The target is a DUF5082 domain-containing protein from Listeria; the sequence shown may be one domain of it.

Target sequence: MSADVSSLQADRNRKQAELCQVQSDQSNIQAKIERLKVAKKKVDEIQQSVDELQKAVNREREQDDTWRGKKYTTYSQFVSNGFHSDYKNYYQQIDQLYDHLCDEITRLENQASENDGLMGWLGSKLNSLGNEIDKLLHN

Starting binder, 69 residues: MTEEERQLIIRLERLQRELRSSGSRTPIARSLRQQVEILMRFLRSGSFPTPFIKIHVKQLEAMVRDILA

Folding the sequences together gives this model.
């Protein structure tokens, strides 16, 4: 009788410690997901600013072709400095960063779903153990 | 090279060291290192407008902090 209760109490204590660890892991995972989502938004803002820069440089190039010899803005000096190749390379690298952020967010979200399941299972087992212990202690 | 550009390079070099010392070899970490390197190249070559580089360095610093935290 008391050996059975002791064994159940040891199992209950172990599962409670496991639940606490998974809850701590889950809190850290959720915080990381939020930080990565913020980083993803920043990458999106960078992509938009690079797109706008490309449009501004293209507009200057078209006006230069039309007005021959005129230079109207700060950006005209970049038309012949290899900007097009550097722009494409930078844009591609930013796309890759965005994709990698999406992949890591998905990986963490899947881990969070697994942890939700584990927490549910541990909670159910703790309830069952608590009931069993109560039955044994009541008689 | 202007003083502003010199300061941006110093900030990028700090990020480069931070990313290297983290030891992370994830695709995200690799992409961040590549971003640092290309921005430094832009500053040294003058092939990208400095005001846009300044904004991107600020964003990159925040992202590295968020990602390596």
């Amino acid at each position: 009788m008391s050996a059975d209760v002791s064994s159940l109490q040891a199992d209950r204590n172990r599962k409670q410690a496991e639940l606490c660890q998974v809850q701590s892991d889950q809190s850290n995972i959720q915080a990381k997901i939020e930080r990565l989502k913020v980083a993803k938004k920043k990458v999106d803002e960078i992509q938009q600013s690079v797109d706008e820069l490309q449009k501004a440089v293209n507009r200057e190039r078209e006006q230069d072709d039309t007005w021959r010899g005129k230079k109207y803005t700060t950006y005209s000096q970049f038309v012949s400095n290899g900007f097009h190749s550097d722009y494409k390379n930078y844009y591609q690298q930013i796309d890759q960063l965005y994709d990698h952020l999406c992949d890591e967010i998905t990986r963490l979200e899947n881990q969070a779903s697994e942890n939700d399941g584990l927490m549910g299972w541990l909670g159910s087992k703790l309830n069952s153990l608590g009931n069993e212990i109560d039955k044994l202690l009541h008689n | 090279m202007t003083e502003e550009e010199r300061q941006l390079i110093i900030r990028l070099e700090r990020l480069q060291r931070e990313l290297r010392s983290s030891g992370s070899r994830t695709p995200i970490a690799r992409s961040l290192r590549q971003q640092v390197e290309i921005l430094m190249r832009f500053l040294r070559s003058g092939s990208f407008p400095t005001p846009f580089i300044k904004i991107h360095v600020k964003q990159l610093e925040a992202m590295v902090r968020d990602i390596l935290a």

The structures and the effects described here all come from computation on modelled interfaces; none of them has been measured in an experiment.

## Round 1: Ser31, Gln59 and Met63

The first round makes three swaps in the binder: Ser31 to Thr on its second helix, and Gln59 to Lys and Met63 to Val on its third. The modelled interface deteriorates sharply, so the starting design stays the best design so far.

Ser31 packs on the target's Leu97 and hydrogen-bonds to its His100; Thr31 keeps Leu97, adds Gln93 and loses the hydrogen bond. Gln59 lies against Lys42 and Ile46 and hydrogen-bonds to Glu45, whereas Lys59 touches only Ile46. Val63, shorter than Met, keeps Lys42 and Val43 but gives up Ala39 and Leu97. The interface probably suffers from this combined loss of contacts, but the round can't say which swap matters most.

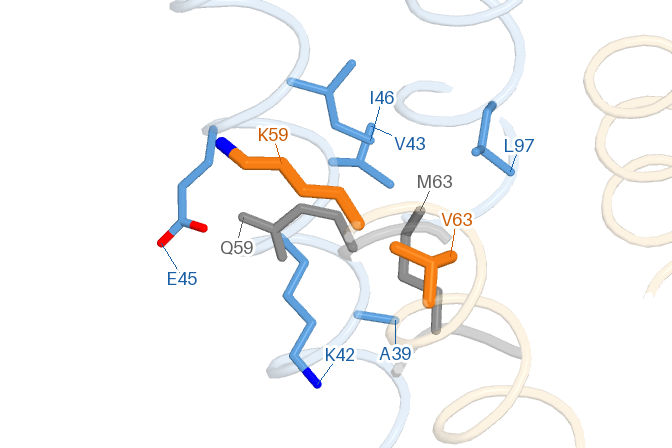
The binder's Met63 to Val and Gln59 to Lys swaps, with the old side chains in gray, the new ones in orange and target residues, including Ala39, Lys42, Glu45 and Leu97, in blue. In every panel, a dashed line is a polar contact in that particular model; the description keeps to bonds found in a majority of the models.

## Round 2: Gln35, Gln59 and Ala62

Three swaps again start from the original design: Gln35 to Ile on the second helix, and Gln59 to Lys and Ala62 to Val on the third. Computed binding goes up, and this trio becomes the best design so far.

Gln35 packs on the target's Tyr90 and Gln93, and its side chain hydrogen-bonds to the backbone of Gln93. Ile35 gives up that bond and settles against Gln93, Ile94 and Leu97. This time Lys59 packs on Lys42, Glu45 and Ile46 and forms a salt bridge with Glu45. Val62 stays on Lys42, as Ala62 did. A likely reason for the gain is that a greasy side chain suits the Ile94 and Leu97 surface while a positive one suits Glu45, though the three swaps are not tested apart.

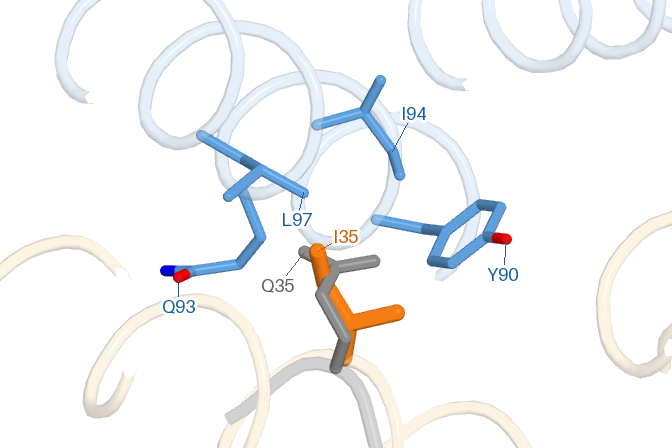
The binder's Gln35 to Ile swap beside the target's Tyr90, Gln93, Ile94 and Leu97.

## Round 3: Leu32, Gln34 and Asp66

Here Leu32 becomes Tyr and Gln34 becomes Val, both on the second helix, while Asp66 becomes Asn near the end of the third. The predicted effect is strongly negative, and the round 2 design is kept.

Before the swaps, Leu32 packs on the target's Leu97, Gln34 lies on Gln93, and the backbone of Asp66 hydrogen-bonds to Arg35. The model of the new version doesn't settle into a dependable arrangement, so there are no new contacts to compare. One possible cause is the bulk of Tyr32 where a smaller Leu had fitted against Leu97, but the other two swaps can't be cleared.

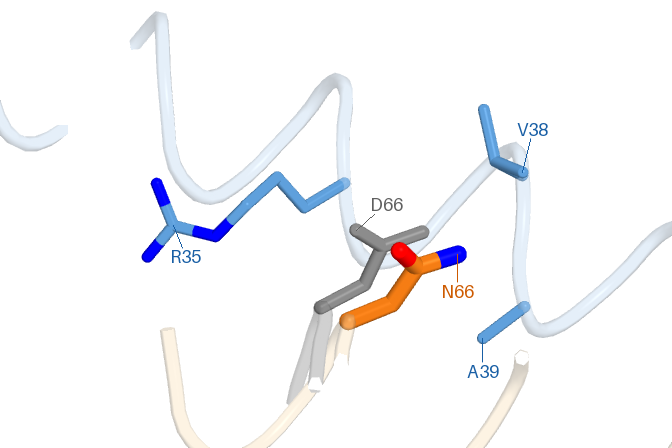
The binder's Asp66 to Asn swap near the target's Arg35, Val38 and Ala39.

## Round 4: Gln34, Ile35 and Ile38

All three swaps fall on the second helix: Gln34 to Leu, Ile35 to Ala and Ile38 to Pro. The result is much inferior by the score, and the best design so far is unchanged.

Leu34 still packs on the target's Gln93. Ala35 loses Gln93, Ile94 and Leu97 and touches Tyr90 instead. Ile38 had packed on Asn89, Tyr90 and Gln93; Pro38 meets Asp86 and Tyr90. Nearby, Phe42 loses its contact with Tyr90. Proline fits poorly in the middle of a helix, which may explain much of the damage, although the small Ala35 also leaves greasy target surface uncovered.

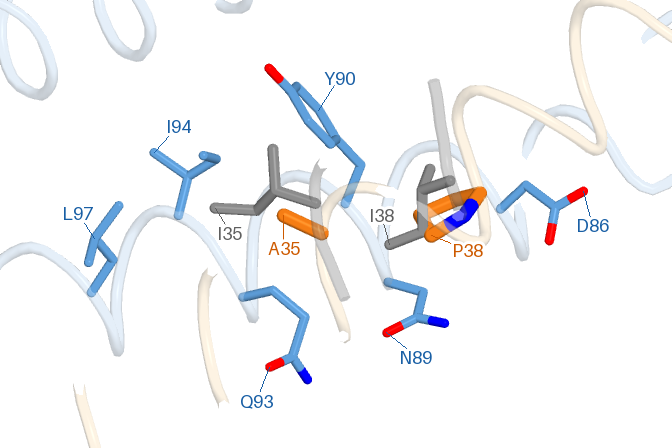
The binder's Ile35 to Ala and Ile38 to Pro swaps, with target residues including Asp86, Tyr90, Gln93 and Leu97.

## Round 5: Phe42, Phe48 and Lys59

This round swaps Phe42 to Trp on the second helix, Phe48 to Leu in the loop that follows, and Lys59 to Arg on the third helix. Computed binding drops heavily, and none of the three is carried forward.

Trp42 keeps Phe42's packing on the target's Asp86 and Tyr90, and adds Tyr87 and a hydrogen bond to Asp86. Leu48 still reaches Leu53 and Phe83. At position 59 the contacts shrink: Lys59 had packed on Lys42, Glu45 and Ile46 and paired with Glu45, but Arg59 touches only Ile46. Losing that charge pairing is a plausible part of the decline, even though Arg is also positive. The contacts don't separate it from the two aromatic swaps.

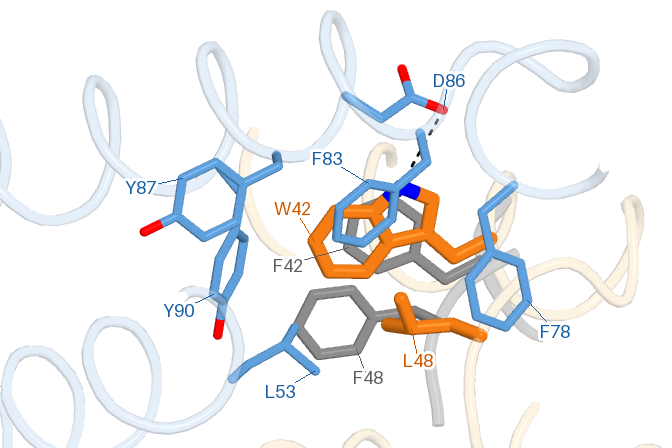
The binder's Phe42 to Trp and Phe48 to Leu swaps among target residues including Leu53, Phe83, Asp86 and Tyr90.

## Round 6: Ile28, Ile35 and Phe42

Three second-helix residues change together: Ile28 to Lys, Ile35 to Thr and Phe42 to Ile. The modelled interface is far poorer for it, and the round 2 design remains in place.

In that design Ile28 packs on the target's His100, Leu101 and Glu104, Ile35 on Gln93, Ile94 and Leu97, and Phe42 on Asp86 and Tyr90. With the swaps, the model offers no placement firm enough to read. Lys28 and Thr35 both bring polarity to places where the binder had been greasy, which probably weakens the packing, but the share of each swap is unknown.

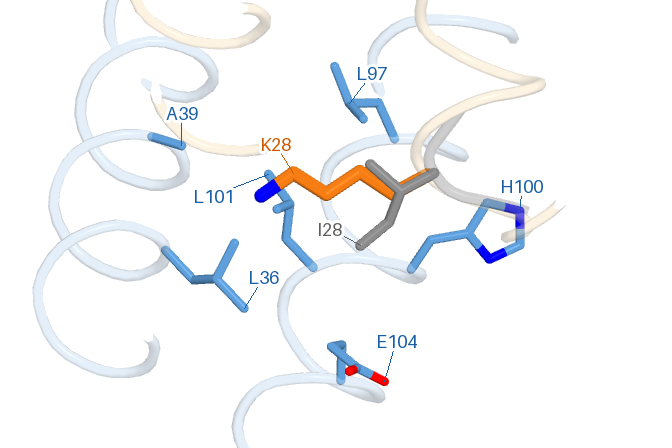
The binder's Ile28 to Lys swap, laid onto the earlier design's pose, near target residues including Leu97, His100, Leu101 and Glu104.

## Round 7: Leu15, His56 and Met63

Leu15 on the first helix becomes Met, and on the third helix His56 becomes Gln and Met63 becomes Ile. By the score this is a near tie, so the round 2 design is retained.

Residue 15 has no steady contact with the target in either version. His56 packs on the target's Ile46, Ser49 and Tyr90 and hydrogen-bonds to Ser49 and Tyr90. Gln56 keeps both hydrogen bonds but packs only on Tyr90. Ile63 holds the same three neighbours as Met63: Ala39, Lys42 and Val43. The preserved polar and greasy contacts fit an even result, despite the loss of Ile67's contacts with Lys32 and Ala39.

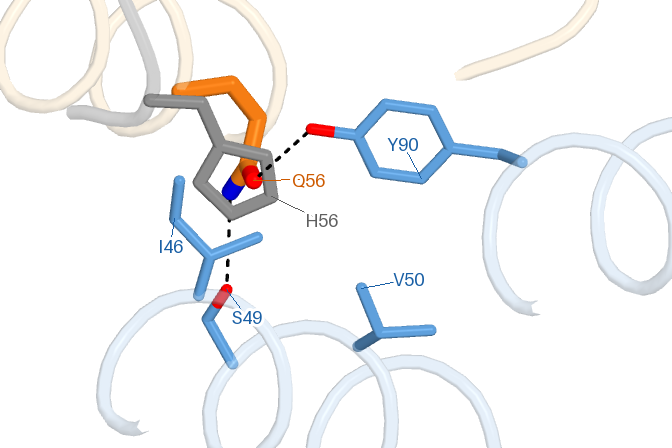
The binder's His56 to Gln swap beside the target's Ile46, Ser49, Val50 and Tyr90.

## Round 8: Phe48, His56 and Met63

The loop residue Phe48 becomes His, while His56 becomes Tyr and Met63 becomes Phe on the third helix. The predicted effect is negative and large, leaving the best design so far as it was.

Phe48 had packed on the target's Leu53 and Phe83, His56 had both packed on and hydrogen-bonded to Ser49 and Tyr90, and Met63 had covered Ala39, Lys42 and Val43. The new version has no reliable modelled pose, so the fate of these contacts is unclear. The more polar His48 may suit the greasy Leu53 and Phe83 less well, but the larger rings at 56 and 63 are equally open to suspicion.

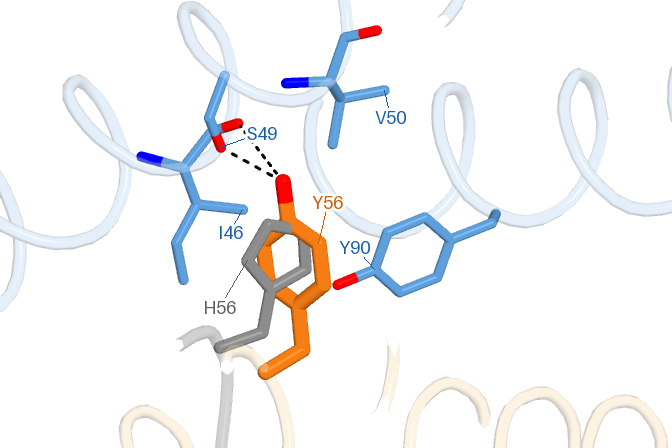
The binder's His56 to Tyr swap beside the target's Ile46, Ser49, Val50 and Tyr90.

## Round 9: His56 and Met63

Two third-helix swaps are made: His56 to Gln and Met63 to Val. The score hardly moves, and the round 2 design carries on.

Gln56 again keeps its hydrogen bonds to the target's Ser49 and Tyr90 while losing the packing on Ile46. Val63 stays on Lys42 and Val43 but no longer reaches Ala39. In the loop, Phe48 gains Asp86 and Tyr87, and Pro49 gains Phe78. These gains may offset the thinner packing. The same Met63 to Val swap was part of the large loss in round 1, so in this setting, at least, the shorter side chain is tolerable.

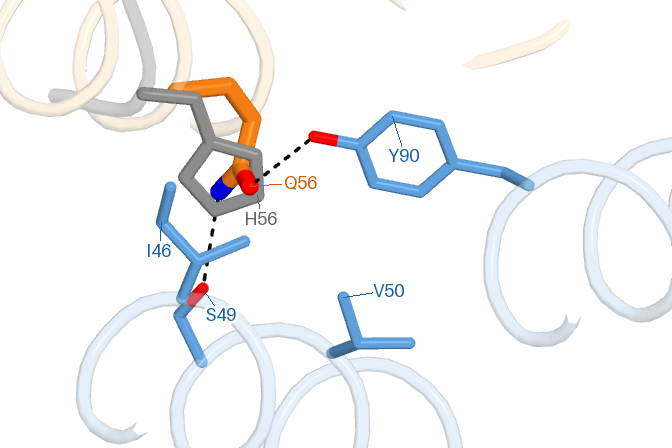
The binder's His56 to Gln swap, with the target's Ile46, Ser49, Val50 and Tyr90.

## Round 10: Ser31 and His56

Ser31 on the second helix becomes Thr, and His56 on the third becomes Asn. The modelled interface improves, and both swaps enter the best design so far.

Thr31 keeps the target's Leu97 and adds Gln96. Asn56 is smaller than His and gives up Ser49, but it still packs on Ile46 and hydrogen-bonds to Tyr90. In the loop, the backbone of Gly46 now hydrogen-bonds to Asn81, and Ser47 packs on Asn81 and Asp86. The better loop contacts may account for the gain, though neither swap can be credited alone.

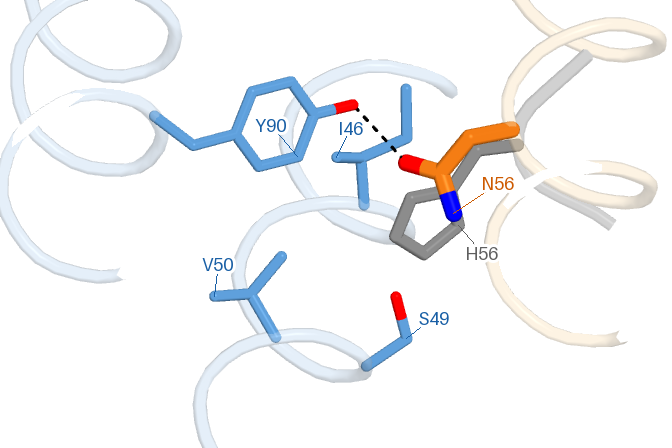
The binder's His56 to Asn swap beside the target's Ile46, Ser49, Val50 and Tyr90.

## Round 11: Arg41 and Asn56

Arg41 on the second helix becomes Ala, and the newly placed Asn56 becomes Asp. Computed binding falls a long way, and the round 10 design is kept.

Arg41 had only a marginal contact with the target's Asn89, and Ala41 has none. Asp56 keeps Asn56's packing on Ile46 and its hydrogen bond to Tyr90. The loop, however, loses Gly46's backbone hydrogen bond to Asn81 and Ser47's packing on Asn81 and Asp86. Both swaps make the binder more negative, which may count against it near the target's Glu45 and Asp86; the direct contacts at 41 and 56 don't explain so large a drop.

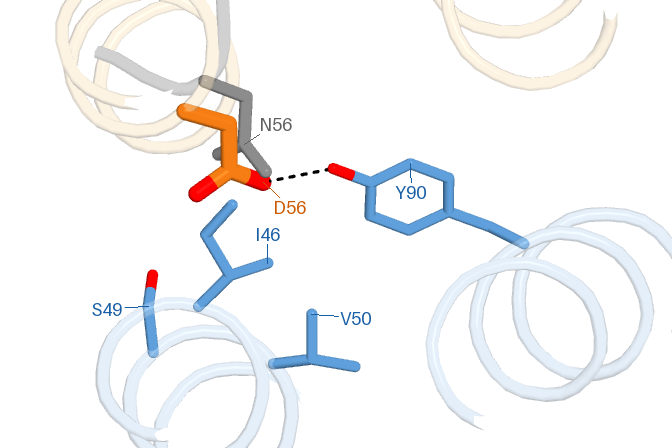
The binder's Asn56 to Asp swap beside the target's Ile46, Ser49, Val50 and Tyr90.

## Round 12: Phe42, Gly46 and Phe48

Phe42 at the second helix becomes Gln, and in the loop Gly46 becomes Asn and Phe48 becomes Leu. The trio is plainly inferior by the score, and the best design so far stands.

Gln42 hydrogen-bonds to the backbone of the target's Asp86 and packs on that residue, but loses Tyr90. Asn46 keeps the backbone hydrogen bond to Asn81. Leu48 retains Phe83 and Tyr87 while losing Leu53 and Asp86. The reduced aromatic and greasy packing is a reasonable explanation, shared between positions 42 and 48.

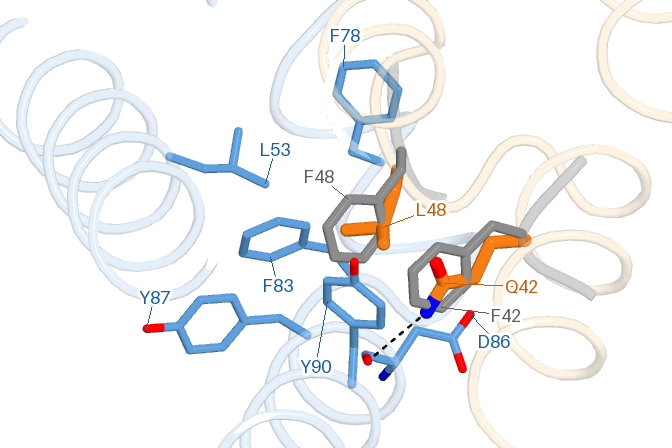
The binder's Phe48 to Leu and Phe42 to Gln swaps, with target residues including Leu53, Phe83, Asp86 and Tyr90.

## Round 13: Ile28, Ser47 and Met63

The swaps are Ile28 to Lys on the second helix, Ser47 to Thr in the loop and Met63 to Gln on the third helix. The predicted effect is severely negative, so the round 10 design stays.

Ile28 had packed on the target's His100, Leu101 and Glu104. Ser47 had touched Asn81 and Asp86, with a hydrogen bond to Asp86, and Met63 had covered Ala39, Lys42 and Val43. The model can't place the new version convincingly. Polar side chains replacing greasy ones at 28 and 63 probably hurt, but the round doesn't separate them from Thr47.

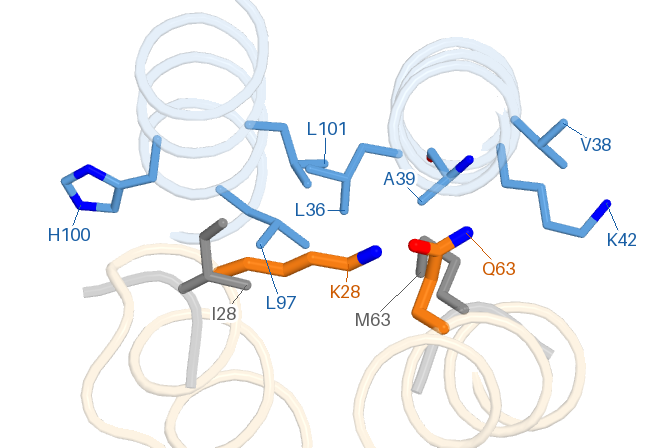
The binder's Ile28 to Lys and Met63 to Gln swaps, laid onto the earlier design's pose, near target residues including Ala39, Lys42, His100 and Leu101.

## Round 14: Phe42, Gly46 and Ile67

Phe42 becomes Tyr, Gly46 in the loop becomes Leu, and Ile67 near the end of the third helix becomes Met. The modelled interface worsens greatly, and nothing is carried forward.

Tyr42 packs on the target's Asp86 and hydrogen-bonds to that residue's backbone and to Asn89, but loses Tyr90. Leu46 loses the backbone hydrogen bond to Asn81 and only grazes Phe78. Met67 gains Leu36 and keeps Ala39 and Leu101, while its backbone no longer bonds to Lys32. The bulk of Leu46 in place of Gly may disturb the loop, yet the contacts leave the main cause open.

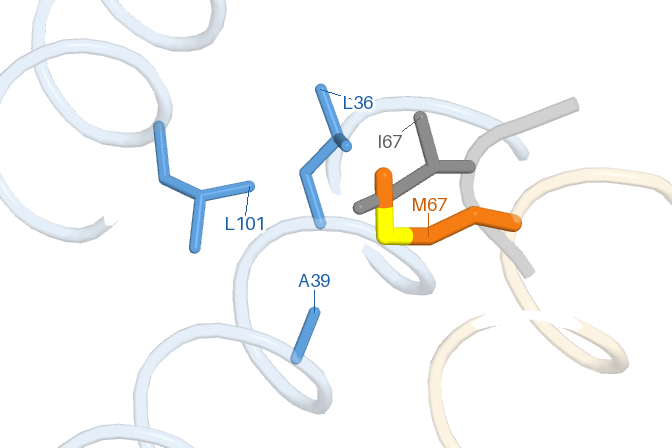
The binder's Ile67 to Met swap beside the target's Leu36, Ala39 and Leu101.

## Round 15: Pro27 and Ser45

Pro27, early in the second helix, becomes Thr, and Ser45, near its end, becomes Tyr. Computed binding goes down by a large margin, and the best design so far is untouched.

Pro27 had packed on the target's His100, while Ser45 had only a light contact with Asn81 and Asp86. No trustworthy pose emerges for the pair, so the new contacts are unknown. The much larger Tyr45 may crowd this edge of the interface, but Thr27 could be just as responsible.

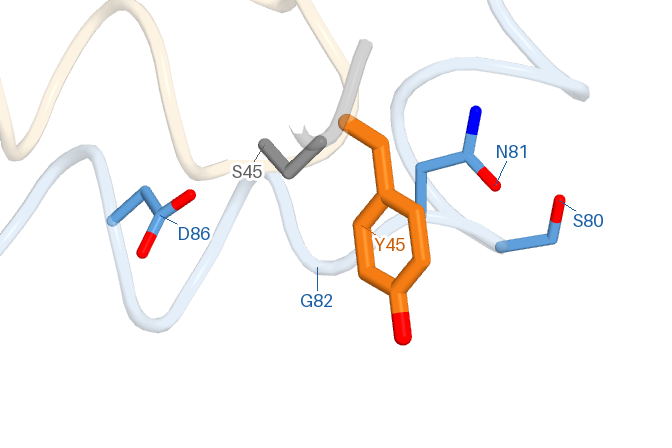
The binder's Ser45 to Tyr swap, laid onto the earlier design's pose, near the target's Ser80, Asn81, Gly82 and Asp86.

## Round 16: Ile35, Ile38 and Pro49

Ile35 becomes Met and Ile38 becomes Asn on the second helix, while Pro49 in the loop becomes Trp. The outcome is clearly negative by the score, and the round 10 design is retained.

Met35 keeps the target's Gln93 and Leu97 and exchanges Ile94 for Tyr90. Asn38 still packs on Tyr90, and its contact with Gln93 becomes a hydrogen bond. Trp49 holds Leu53 and Phe78 and adds Phe83. Even so, Gly46 loses its backbone bond to Asn81 and Ser47 its hydrogen bond to Asp86. The bulky Trp49 may have displaced the loop, at a cost greater than its added packing.

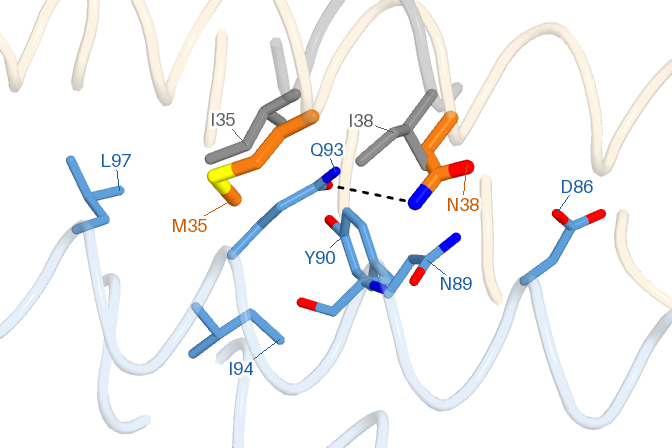
The binder's Ile35 to Met and Ile38 to Asn swaps among target residues including Tyr90, Gln93, Ile94 and Leu97.

## Round 17: Leu32 and Phe52

Leu32 on the second helix becomes Gly, and Phe52 at the start of the third becomes Val. The modelled interface deteriorates badly, and both swaps are dropped.

Leu32 had packed on the target's Leu97; Gly32 has no steady contact. Phe52 had spanned Ser49, Val50, Leu53 and Tyr90, and Val52 only grazes Leu53. The loop contacts to Asn81 also disappear. Two greasy side chains have been cut back at once, and the lost packing is the likely cause, with the split between them unknown.

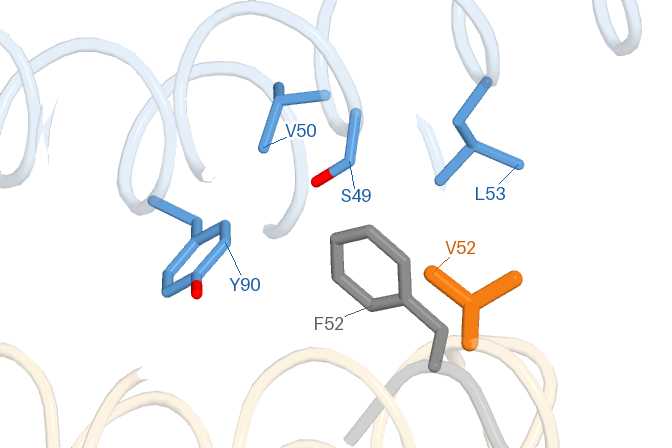
The binder's Phe52 to Val swap beside the target's Ser49, Val50, Leu53 and Tyr90.

## Round 18: Ile35 and Phe42

On the second helix, Ile35 becomes Val and Phe42 becomes Ser. The predicted effect is close to nil, and the round 10 design keeps its place.

Val35 still packs on the target's Gln93 and Ile94, exchanging Leu97 for Tyr90. Ser42 loses Tyr90 and has little left on Asp86. Elsewhere, Thr31 gains Gln93, Ile38 gains Asn89 and Phe48 gains Tyr90, which may make up for the smaller side chains.

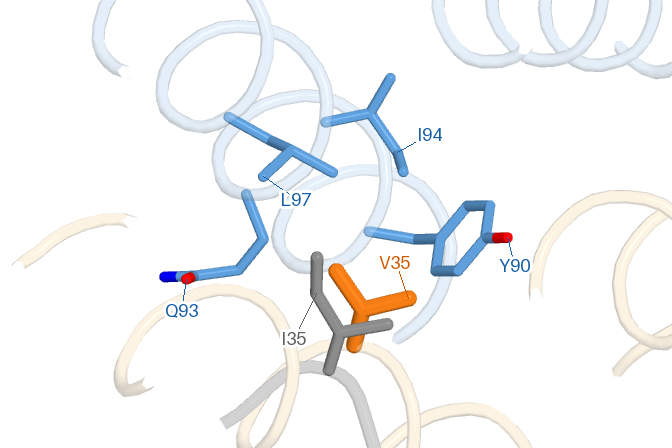
The binder's Ile35 to Val swap beside the target's Tyr90, Gln93, Ile94 and Leu97.

## The final design

The overall best is the round 10 design, which differs from the start by Ser31 to Thr, Gln35 to Ile, His56 to Asn, Gln59 to Lys and Ala62 to Val. It is far superior to the start by the score, and its modelled interface is a confident one.

Final binder: MTEEERQLIIRLERLQRELRSSGSRTPIARTLRQIVEILMRFLRSGSFPTPFIKINVKKLEVMVRDILA

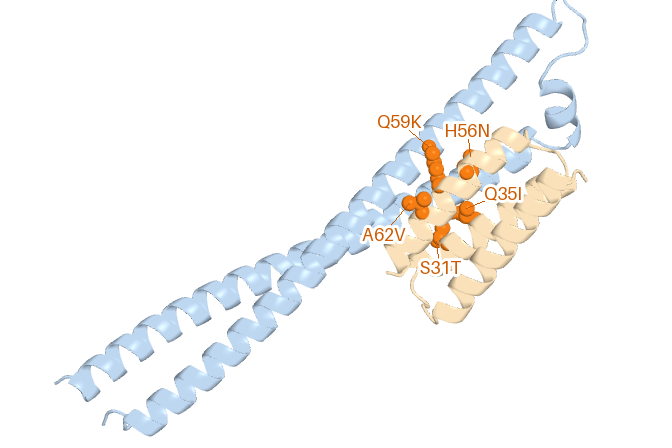
The whole final complex, with the target in pale blue, the binder in pale orange and the side chains that differ from the start as orange spheres.

## What this target wants from a binder

The predictions favor a greasy stripe along the binder's second helix, facing the target's Tyr90, Gln93, Ile94, Leu97 and Leu101. Ile28, Leu32, Ile35 and Ile38 form it. Ile fits position 35 well and Val looks tolerable; Ala, Thr and Met there all came in losing sets. Lys at 28, Gly or Tyr at 32, and Pro or Asn at 38 did too, so polar, helix-breaking or badly sized replacements are best avoided.

Phe48 and Phe52 cover the greasy patch around the target's Leu53, and no swap at either did well. Phe42 is less certain: several replacements lost in company, yet Ser42 came out about even alongside Val35. Between these residues, a small Gly46 and Ser47 seem to suit the loop beside Asn81 and Asp86.

On the third helix, Lys59 is favored when it can pair with the target's Glu45, though round 1 shows that Lys alone doesn't guarantee that contact. Position 56 favors a compact, neutral polar side chain near Tyr90: Asn is in the best design and Gln held even, while Asp and Tyr fell in losing sets. Position 63 wants a greasy side chain of moderate size against Ala39, Lys42 and Val43. Met serves, and Ile or Val can stand in, but Phe and Gln came with heavy losses. Since most swaps were made in groups, these preferences are guides for the next design, not settled rules.